# Designing a minibinder for an S1 motif domain-containing protein

The target is an S1 motif domain-containing protein.

Target sequence: MHWIDPDGLPQWRGTVSRFLINPHGELDGLILGSRRRRQVHFPPHLSGQVARHIAVGDKISVSGVKPRGADMLVAVALSGPDGKTILDEGPRHDRDKHHKPHREHREMEASGEVVLHLFGARGELRGALLADGTALLMPPDTAARFSEYLTPGTHVQAWGHGVRNRHGCALEVDAIAELVDVAS

Starting binder sequence: MYFENFDDYTDEELEARKEEVARMYEQEPDPEEKVELLLLYRQIIEEEYYREYFGDEYRRYRR

Backbone model:
């Protein structure tokens, strides 16, 4: 049952301020709102549909759920400005070349202020979004151990491997350190 | 609600668990437990998706 009926689920509305990508370069989320920002997670098999029908700056509606203990949304359906509903109908059987992940990871580093926690599909802490839009990602056990570095307002530097495309930047973290503001 | 680690599940066990969770979701009267089942179902869906991406390589990275 990949497709849960959204009619009975809560809805949230807001403006898309940014997309999120997974370490393979596919969309798997977005940031809803500009002042009170919230991660919306959706399965990466929706990446193509989302990219075709929703753009940064659009007002959208999200039907889904909020996991207990995580300030984020897991989307079952998204509706963009054209009125079309993107519904999770599950992965397609013939997603060979077009759905094959691109693992063109490159060594990366990033630094800046953490602005949001990032969570995985089940509401588990997985990382942080930096102010420049870089998603810092790590395994859940690692994220739990280093949660102090992932707190909004913390300034960090991170090193790892990742992917950058027109939608965003995802860095799988190998190392992270807090930057201490000693001057200006 | 129960959160599971799927690292040791075969693809067949994962598919069977997905179907079991789908049935539980449809029958669950408690809204909060129903949300937990939805989240578990979505976790399984994404696990299946990522296994298709990498097969053995994905399972290695997840560990």
């Amino acid at each position: 049952m990949h497709w849960i009926d959204p009619d009975g689920l809560p809805q949230w509305r807001g403006t898309v301020s940014r997309f999120l990508i997974n370490p393979h370069g596919e969309l798997d989320g977005l940031i809803l709102g500009s002042r009170r920002r919230r991660q919306v997670h959706f399965p990466p098999h929706l990446s193509g549909q989302v990219a075709r029908h929703i753009a940064v700056g659009d007002k959208i509606s999200v039907s889904g759920v909020k996991p207990r203990g995580a300030d984020m949304l897991v989307a079952v359906a998204l509706s963009g400005p054209d009125g079309k509903t993107i519904l999770d109908e599950g992965p397609r059987h013939d997603r060979d070349k077009h759905h094959k992940p691109h693992r063109e990871h490159r060594e990366m580093e990033a630094s800046g202020e953490v602005v949001l926690h990032l969570f995985g599909a089940r509401g588990e802490l997985r990382g942080a979004l930096l102010a420049d839009g870089t998603a810092l990602l790590m395994p859940p056990d690692t994220a739990a151990r280093f949660s102090e570095y992932l707190t909004p307002g913390t300034h960090v530097q991170a090193w790892g491997h990742g992917v950058r495309n027109r939608h965003g930047c995802a860095l799988e973290v190998d190392a992270i350190a807090e930057l201490v503001d000693v001057a200006s | 609600m129960y959160f599971e680690n799927f690292d040791d599940y075969t693809d067949e066990e994962l598919e069977a668990r997905k179907e079991e969770v789908a049935r539980m979701y449809e029958q669950e009267p408690d809204p909060e437990e129903k949300v937990e089942l939805l989240l578990l179902y979505r976790q399984i869906i994404e696990e299946e998706y990522y296994r298709e991406y990498f097969g053995d390589e994905y399972r290695r990275y997840r560990r």

All structures and effects on binding described here are computed predictions, not measurements.

## Design 1: A22G/L39K/I45V

A22G/L39K/I45V is predicted to bind far worse than the starting binder, our first reference. In the reference, binder Leu39 rests against target Val65, Pro67 and Val74, while binder Ala22 and Ile45 make little or no contact. The variant cannot be placed reliably. A charge on that nonpolar patch is a plausible cause.

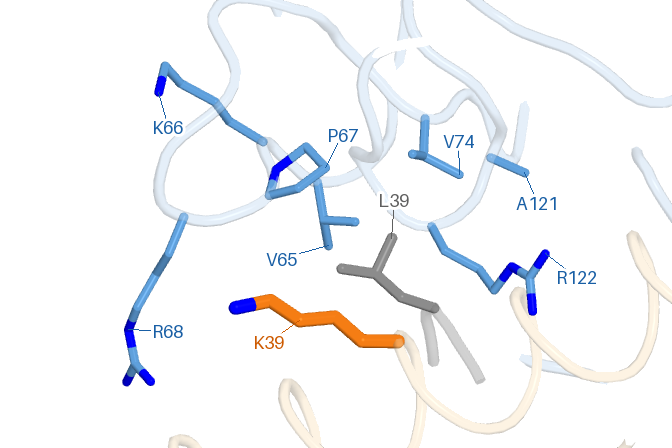
L39K near target Val65, Pro67 and Val74, with the old side chain gray, the new one orange and target residues blue. Dashes in these pictures mark polar contacts in a single prediction; only those that persist from model to model count as bonds in the text.

## Design 2: L38Y/L39I/Y50D

With L38Y/L39I/Y50D, the modelled interaction gets weaker. The binder shifts, and its Tyr38 hydrogen-bonds to target Ala75 and Asp88, while its Arg42 loses a salt bridge to that aspartate. Binder Ile39 retains only target Val65, and binder Asp50 trades target Asn22 and Pro44 for a salt bridge with Arg126. The new polar contacts apparently fail to cover the losses.

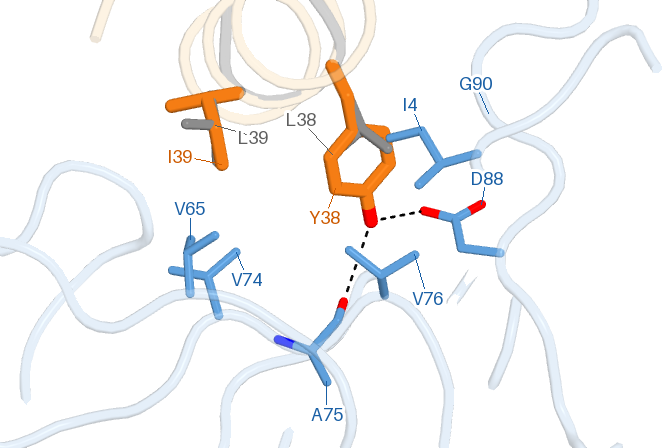
L38Y/L39I near target Val65, Ala75 and Asp88, with the old binder overlaid on the new pose.

## Design 3: F3N/L39K

F3N/L39K is predicted to diminish binding sharply. It removes the binder ring that lies against target Arg122 and again substitutes lysine for the leucine covering target Val65, Pro67 and Val74. No dependable complex emerges. L39K, shared with Design 1, is the likelier culprit, though it is not tested alone.

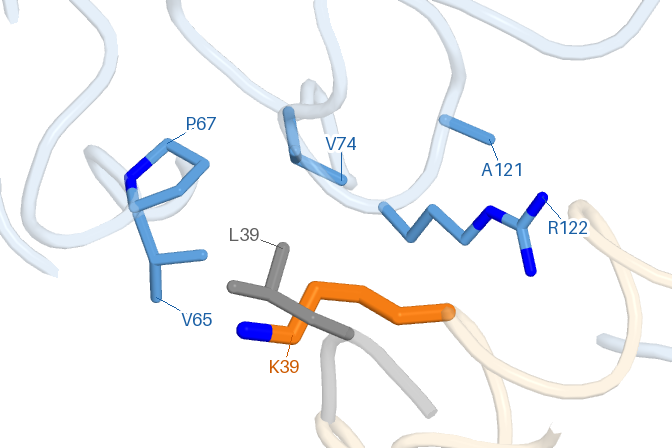
L39K beside target Val65, Pro67, Val74 and Arg122.

## Design 4: L38F/Y41Q

L38F/Y41Q leaves predicted binding about the same, so the reference stays. In a shifted pose, binder Phe38 keeps target Ile4 and Val65 and exchanges Leu9 for Val76. Binder position 41 moves from grazing target Ile4 to touching target Met1. The nonpolar surface facing position 38 seems to accept a ring without obvious benefit.

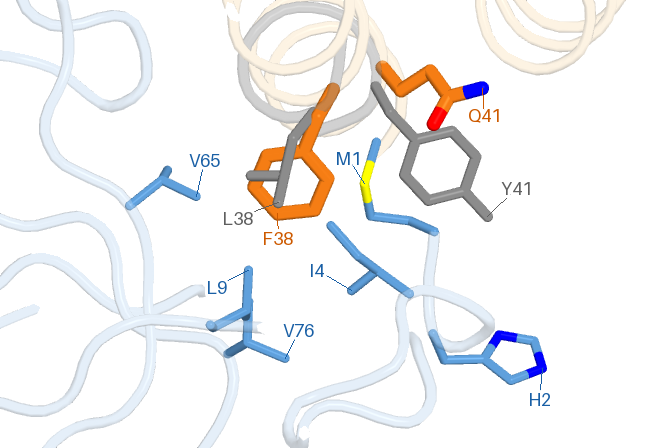
L38F/Y41Q among target Met1, Ile4, Val65 and Val76.

## Design 5: A22T/Y25L/Y49W

The modelled interaction becomes much weaker with A22T/Y25L/Y49W. In the reference, binder Tyr49 hydrogen-bonds to target Glu26 and lies against Pro44 and His45. Tryptophan, larger and without a hydroxyl, meets target Arg95 and Pro101 instead. Binder Thr22 and Leu25 sit by target His2, and the shifted binder loses some packing on target Val65 and Val74. Losing the tyrosine's anchorage probably contributes.

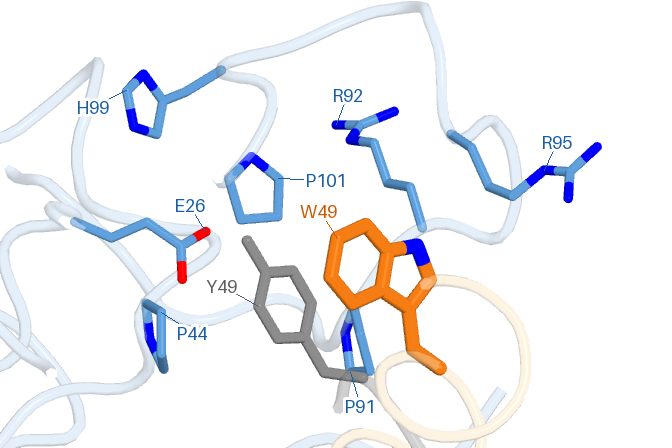
Y49W with target Glu26, Pro44, Arg95 and Pro101.

## Design 6: Y25I/F54Y/Y61W

Y25I/F54Y/Y61W is predicted to bind worse. Binder Tyr54 and Trp61 gain hydrogen bonds to target Glu26 and Glu172, respectively, but binder position 25 loses target Ile4 and the pose moves. That loss or the movement may outweigh the gains, so added hydrogen bonds alone are a poor guide.

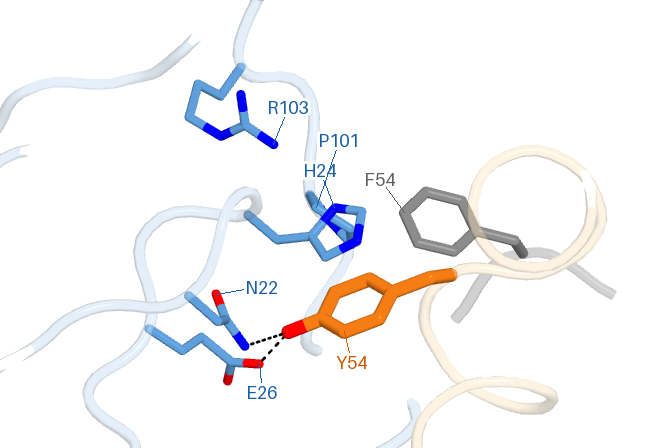
F54Y near target His24, Glu26 and Pro101.

## Design 7: L38E/F54L/Y61Q

Predicted binding falls steeply with L38E/F54L/Y61Q, and the binder's placement becomes uncertain. In the reference, binder Leu38 touches target Ile4, Leu9 and Val65, probably poor surroundings for a carboxylate. Removing the binder's Phe54 ring from target His24 and Pro101 may add to the cost. Binder Tyr61 has no stable contact to lose.

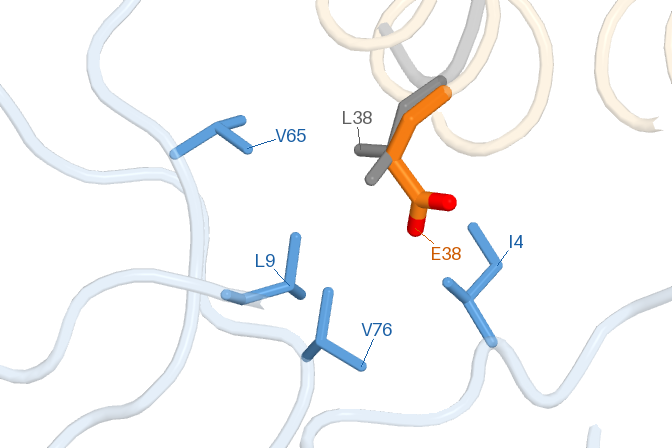
L38E overlaid on the earlier pose, near target Ile4, Leu9 and Val65.

## Design 8: Y41F/Y53R

Y41F/Y53R is predicted to boost binding and becomes the reference. Binder position 53 exchanges packing on target His99 for a salt bridge with target Glu26. Binder Phe41 settles against target Ile4, which the tyrosine only brushes. As the pose adjusts, binder Leu39 and Gln43 add contacts with target Arg122. Both charge pairing and closer nonpolar packing could explain the gain.

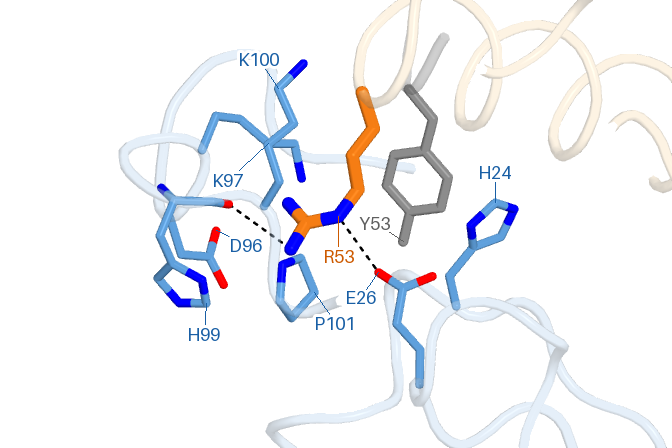
Y53R beside target Glu26, His99 and Lys100.

## Design 9: L38M/Y49R

Against the new reference, L38M/Y49R is predicted to bind far worse, with no trustworthy pose. Arginine removes the binder ring that fits against target Glu26, Pro44, His45 and Pro91, and a more flexible methionine replaces the leucine on target Ile4 and Val65. Together with Design 5, this suggests that binder position 49 needs tyrosine's shape and hydroxyl, although L38M may share the blame.

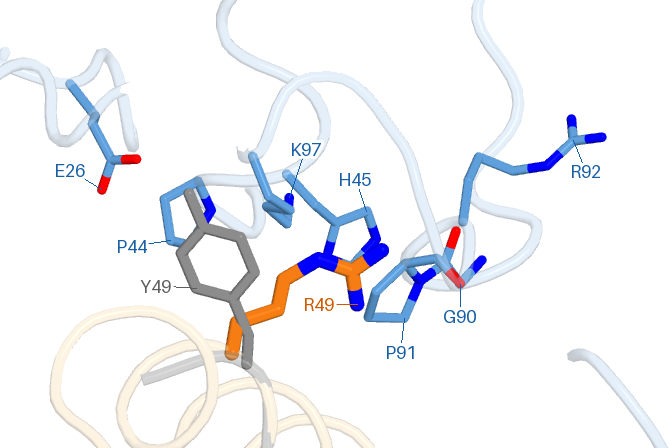
Y49R overlaid on the earlier pose, near target Glu26, Pro44, His45 and Pro91.

## Design 10: E52M/Y61I

The modelled interaction gets stronger with E52M/Y61I, and both replacements enter the reference. Binder position 52 gives up a salt bridge with target Arg95 to lie along the target's Pro91, His93, Asp96 and Lys97, adding a backbone hydrogen bond to His98. Binder Ile61 makes no lasting contact here. Methionine's packing may be worth more than the original ion pair.

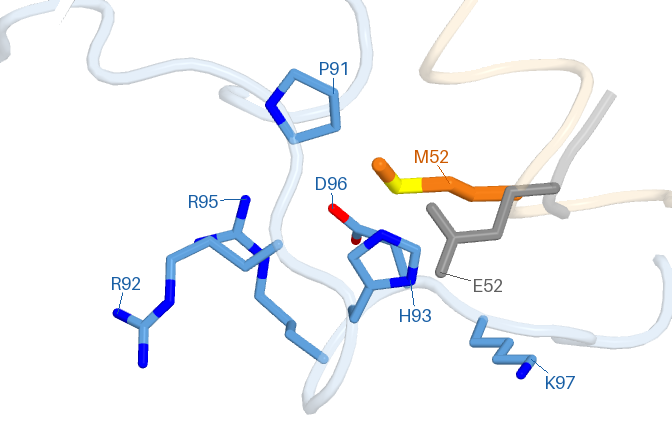
E52M among target Pro91, His93, Arg95 and Lys97.

## Design 11: Y50D/M52E

Y50D/M52E is predicted to diminish binding greatly. Binder Asp50 loses tyrosine's hydrogen bond to target Asn22 and its packing on Pro44. The restored binder Glu52 only skims the target around Pro91, and binder Tyr49 also loses packing. Acidic side chains seem poor substitutes for these larger nonpolar surfaces.

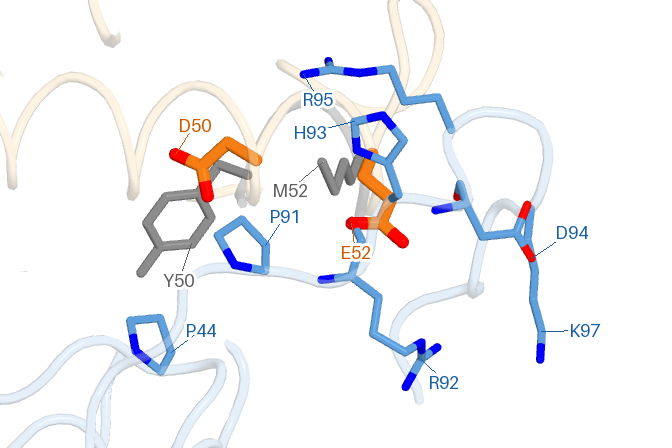
Y50D/M52E with target Pro44, Pro91, Arg95 and Lys97.

## Design 12: L39Q/I45V/Y50S

A much weaker modelled interaction follows L39Q/I45V/Y50S. Binder Gln39 hydrogen-bonds to the backbone of target Arg122 but lets go of target Val65 and Val74. Binder Ser50 reaches neither target Asn22 nor Pro44, whereas binder Val45 keeps target Pro91 and adds Trp3. The lost contacts point to positions 39 and 50.

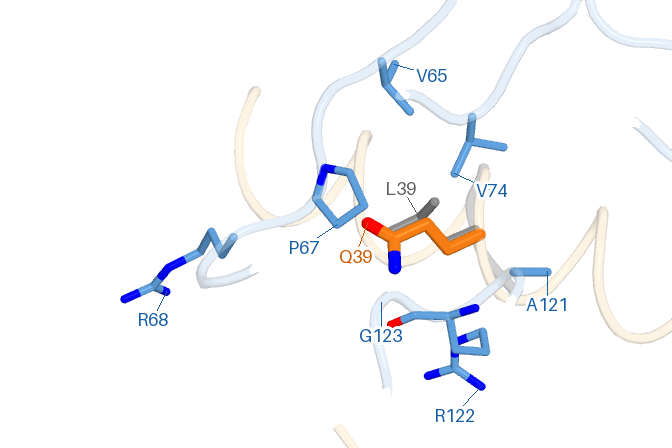
L39Q near target Val65, Pro67, Val74 and Arg122.

## Design 13: V35L/F54G

V35L/F54G is predicted to bind worse. Binder Leu35 still touches target Val65, but glycine cannot replace the ring lying on target His24 and Pro101. Binder Tyr50 also disengages from target Asn22 and Pro44, and binder Leu39 from target Val65. The ring at 54 may help hold Tyr50, one helical turn away.

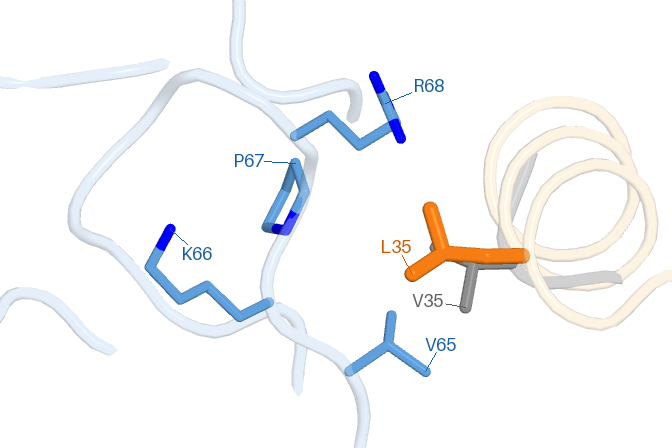
V35L beside target Val65, Lys66 and Pro67.

## Design 14: R42K/Q43S/F54Y

R42K/Q43S/F54Y strengthens the modelled interaction and is carried forward as the reference. Binder Lys42 preserves the salt bridge with target Asp88 and the hydrogen bond to Ala75's backbone, while exchanging target Pro43 for Val76. Binder Ser43 loses a hydrogen bond to target Arg122 but still touches it, and binder Tyr54 gains one to target Glu26.

Elsewhere, binder Glu4 and Glu36 form hydrogen bonds with target Arg122 and Arg68, respectively. No single replacement can be credited, especially since F54Y also appears in the less favorable Design 6.

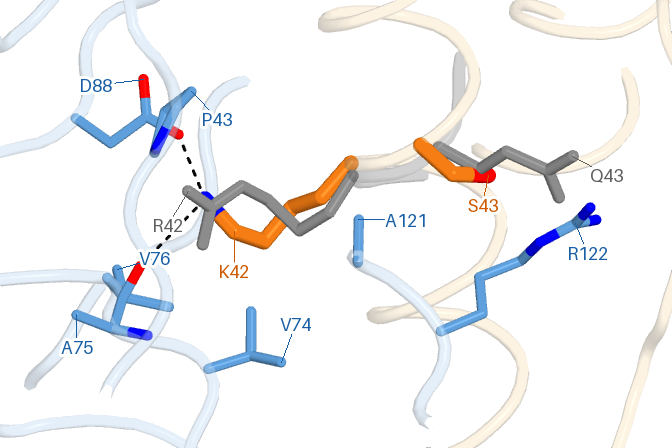
R42K/Q43S among target Ala75, Val76, Asp88 and Arg122.

## Design 15: M52K/R62L

Predicted binding is essentially unchanged by M52K/R62L, and the reference is kept. Binder Lys52 loses methionine's packing on target Pro91 and His93. Binder Leu62 removes a positive charge near target Arg126 and meets target Leu137, Met138, Pro139 and Glu172. A loss and a gain may be cancelling.

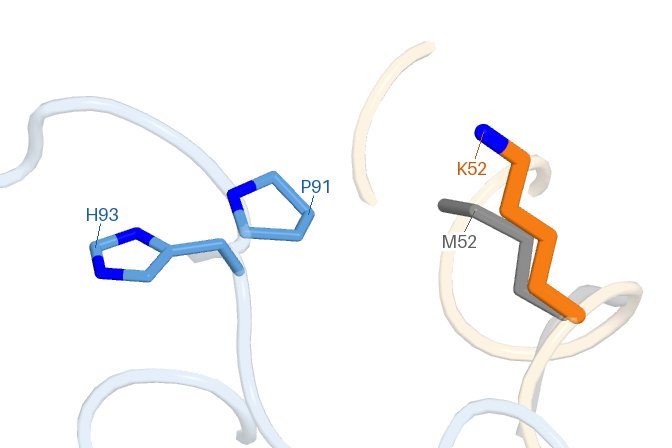
M52K beside target Pro91 and His93.

## Design 16: E4F/R53L

With E4F/R53L, the modelled interaction gets weaker. Binder Leu53 avoids arginine's like-charge approach to target Lys100 but forfeits the salt bridge with target Glu26. Binder Phe4 rests on target Arg122 without the earlier backbone hydrogen bond. The missing salt bridge is a reasonable explanation, consistent with Design 8, though contacts elsewhere also loosen.

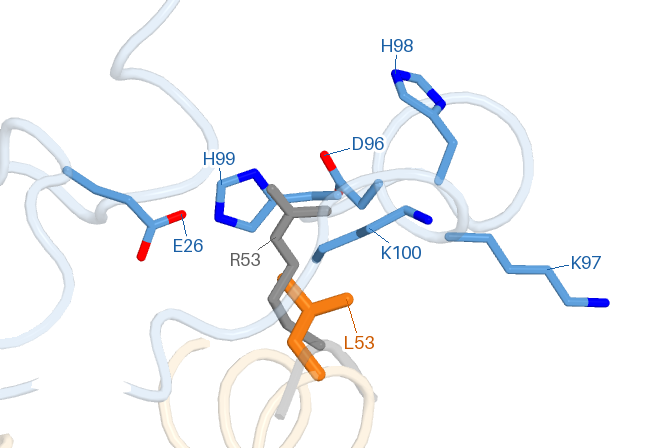
R53L with target Glu26, Asp96, Lys97 and Lys100.

## Design 17: F3L/L39Y

F3L/L39Y is predicted to bind far worse. Binder Tyr39 still covers target Val65, Pro67 and Val74 but loses Arg122. Binder position 3 leaves target Pro140, and binder Glu36 loses its hydrogen bond to target Arg68. Tyrosine may be too bulky here, but these modest changes do not fully explain so large a drop.

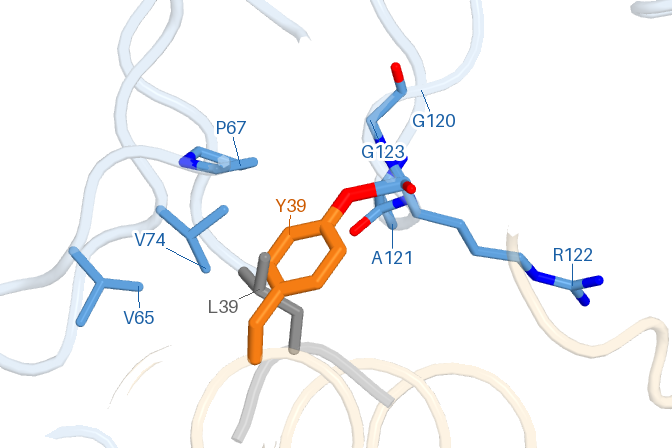
L39Y near target Val65, Pro67, Val74 and Arg122.

## The final design and what the target wants

The best design is Design 14, which carries Y41F/R42K/Q43S/E52M/Y53R/F54Y/Y61I and is predicted to bind far better than the start, with a confidently modelled interface.

Final binder sequence: MYFENFDDYTDEELEARKEEVARMYEQEPDPEEKVELLLLFKSIIEEEYYRMRYGDEYRRIRR

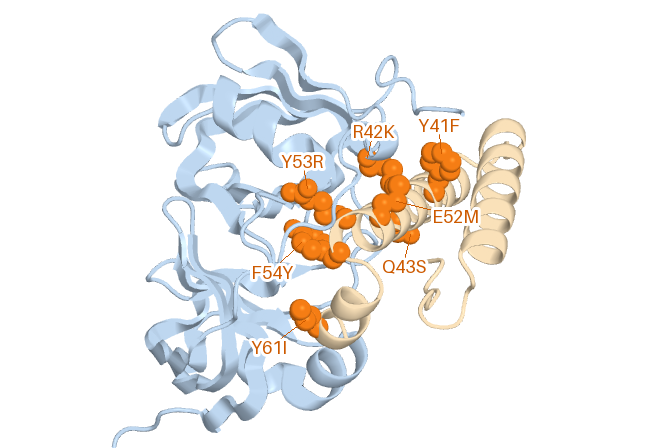
The final complex, with the target pale blue, the binder pale orange and side chains that differ from the start shown as orange spheres.

The binder's second helix carries most of the interface. Because replacements come in groups, its preferences at individual positions are inferences. Along the first part of this helix, the predictions favor nonpolar side chains: Val35, Leu38, Leu39 and Phe41 cover the patch formed by target Ile4, Val65, Pro67 and Val74. Leucine looks especially suitable at 39, where every design with a replacement fares worse, while 38 appears to tolerate phenylalanine. Beside this patch, a positive side chain at binder position 42 pairs with target Asp88.

Farther along, the predictions favor binder Tyr49 and Tyr50, whose rings lie on target Pro44 and whose hydroxyls can bond to target Glu26 and Asn22, respectively. Binder Arg53 and Tyr54 give Glu26 further partners, and binder Met52 supplies flexible packing against target Pro91 and His93.

The models argue against charged or polar residues at binder position 39, an acid at 38, replacing Tyr49, and small side chains at 50 or 54. They favor new polar contacts that leave the central nonpolar packing and both tyrosine anchors in place.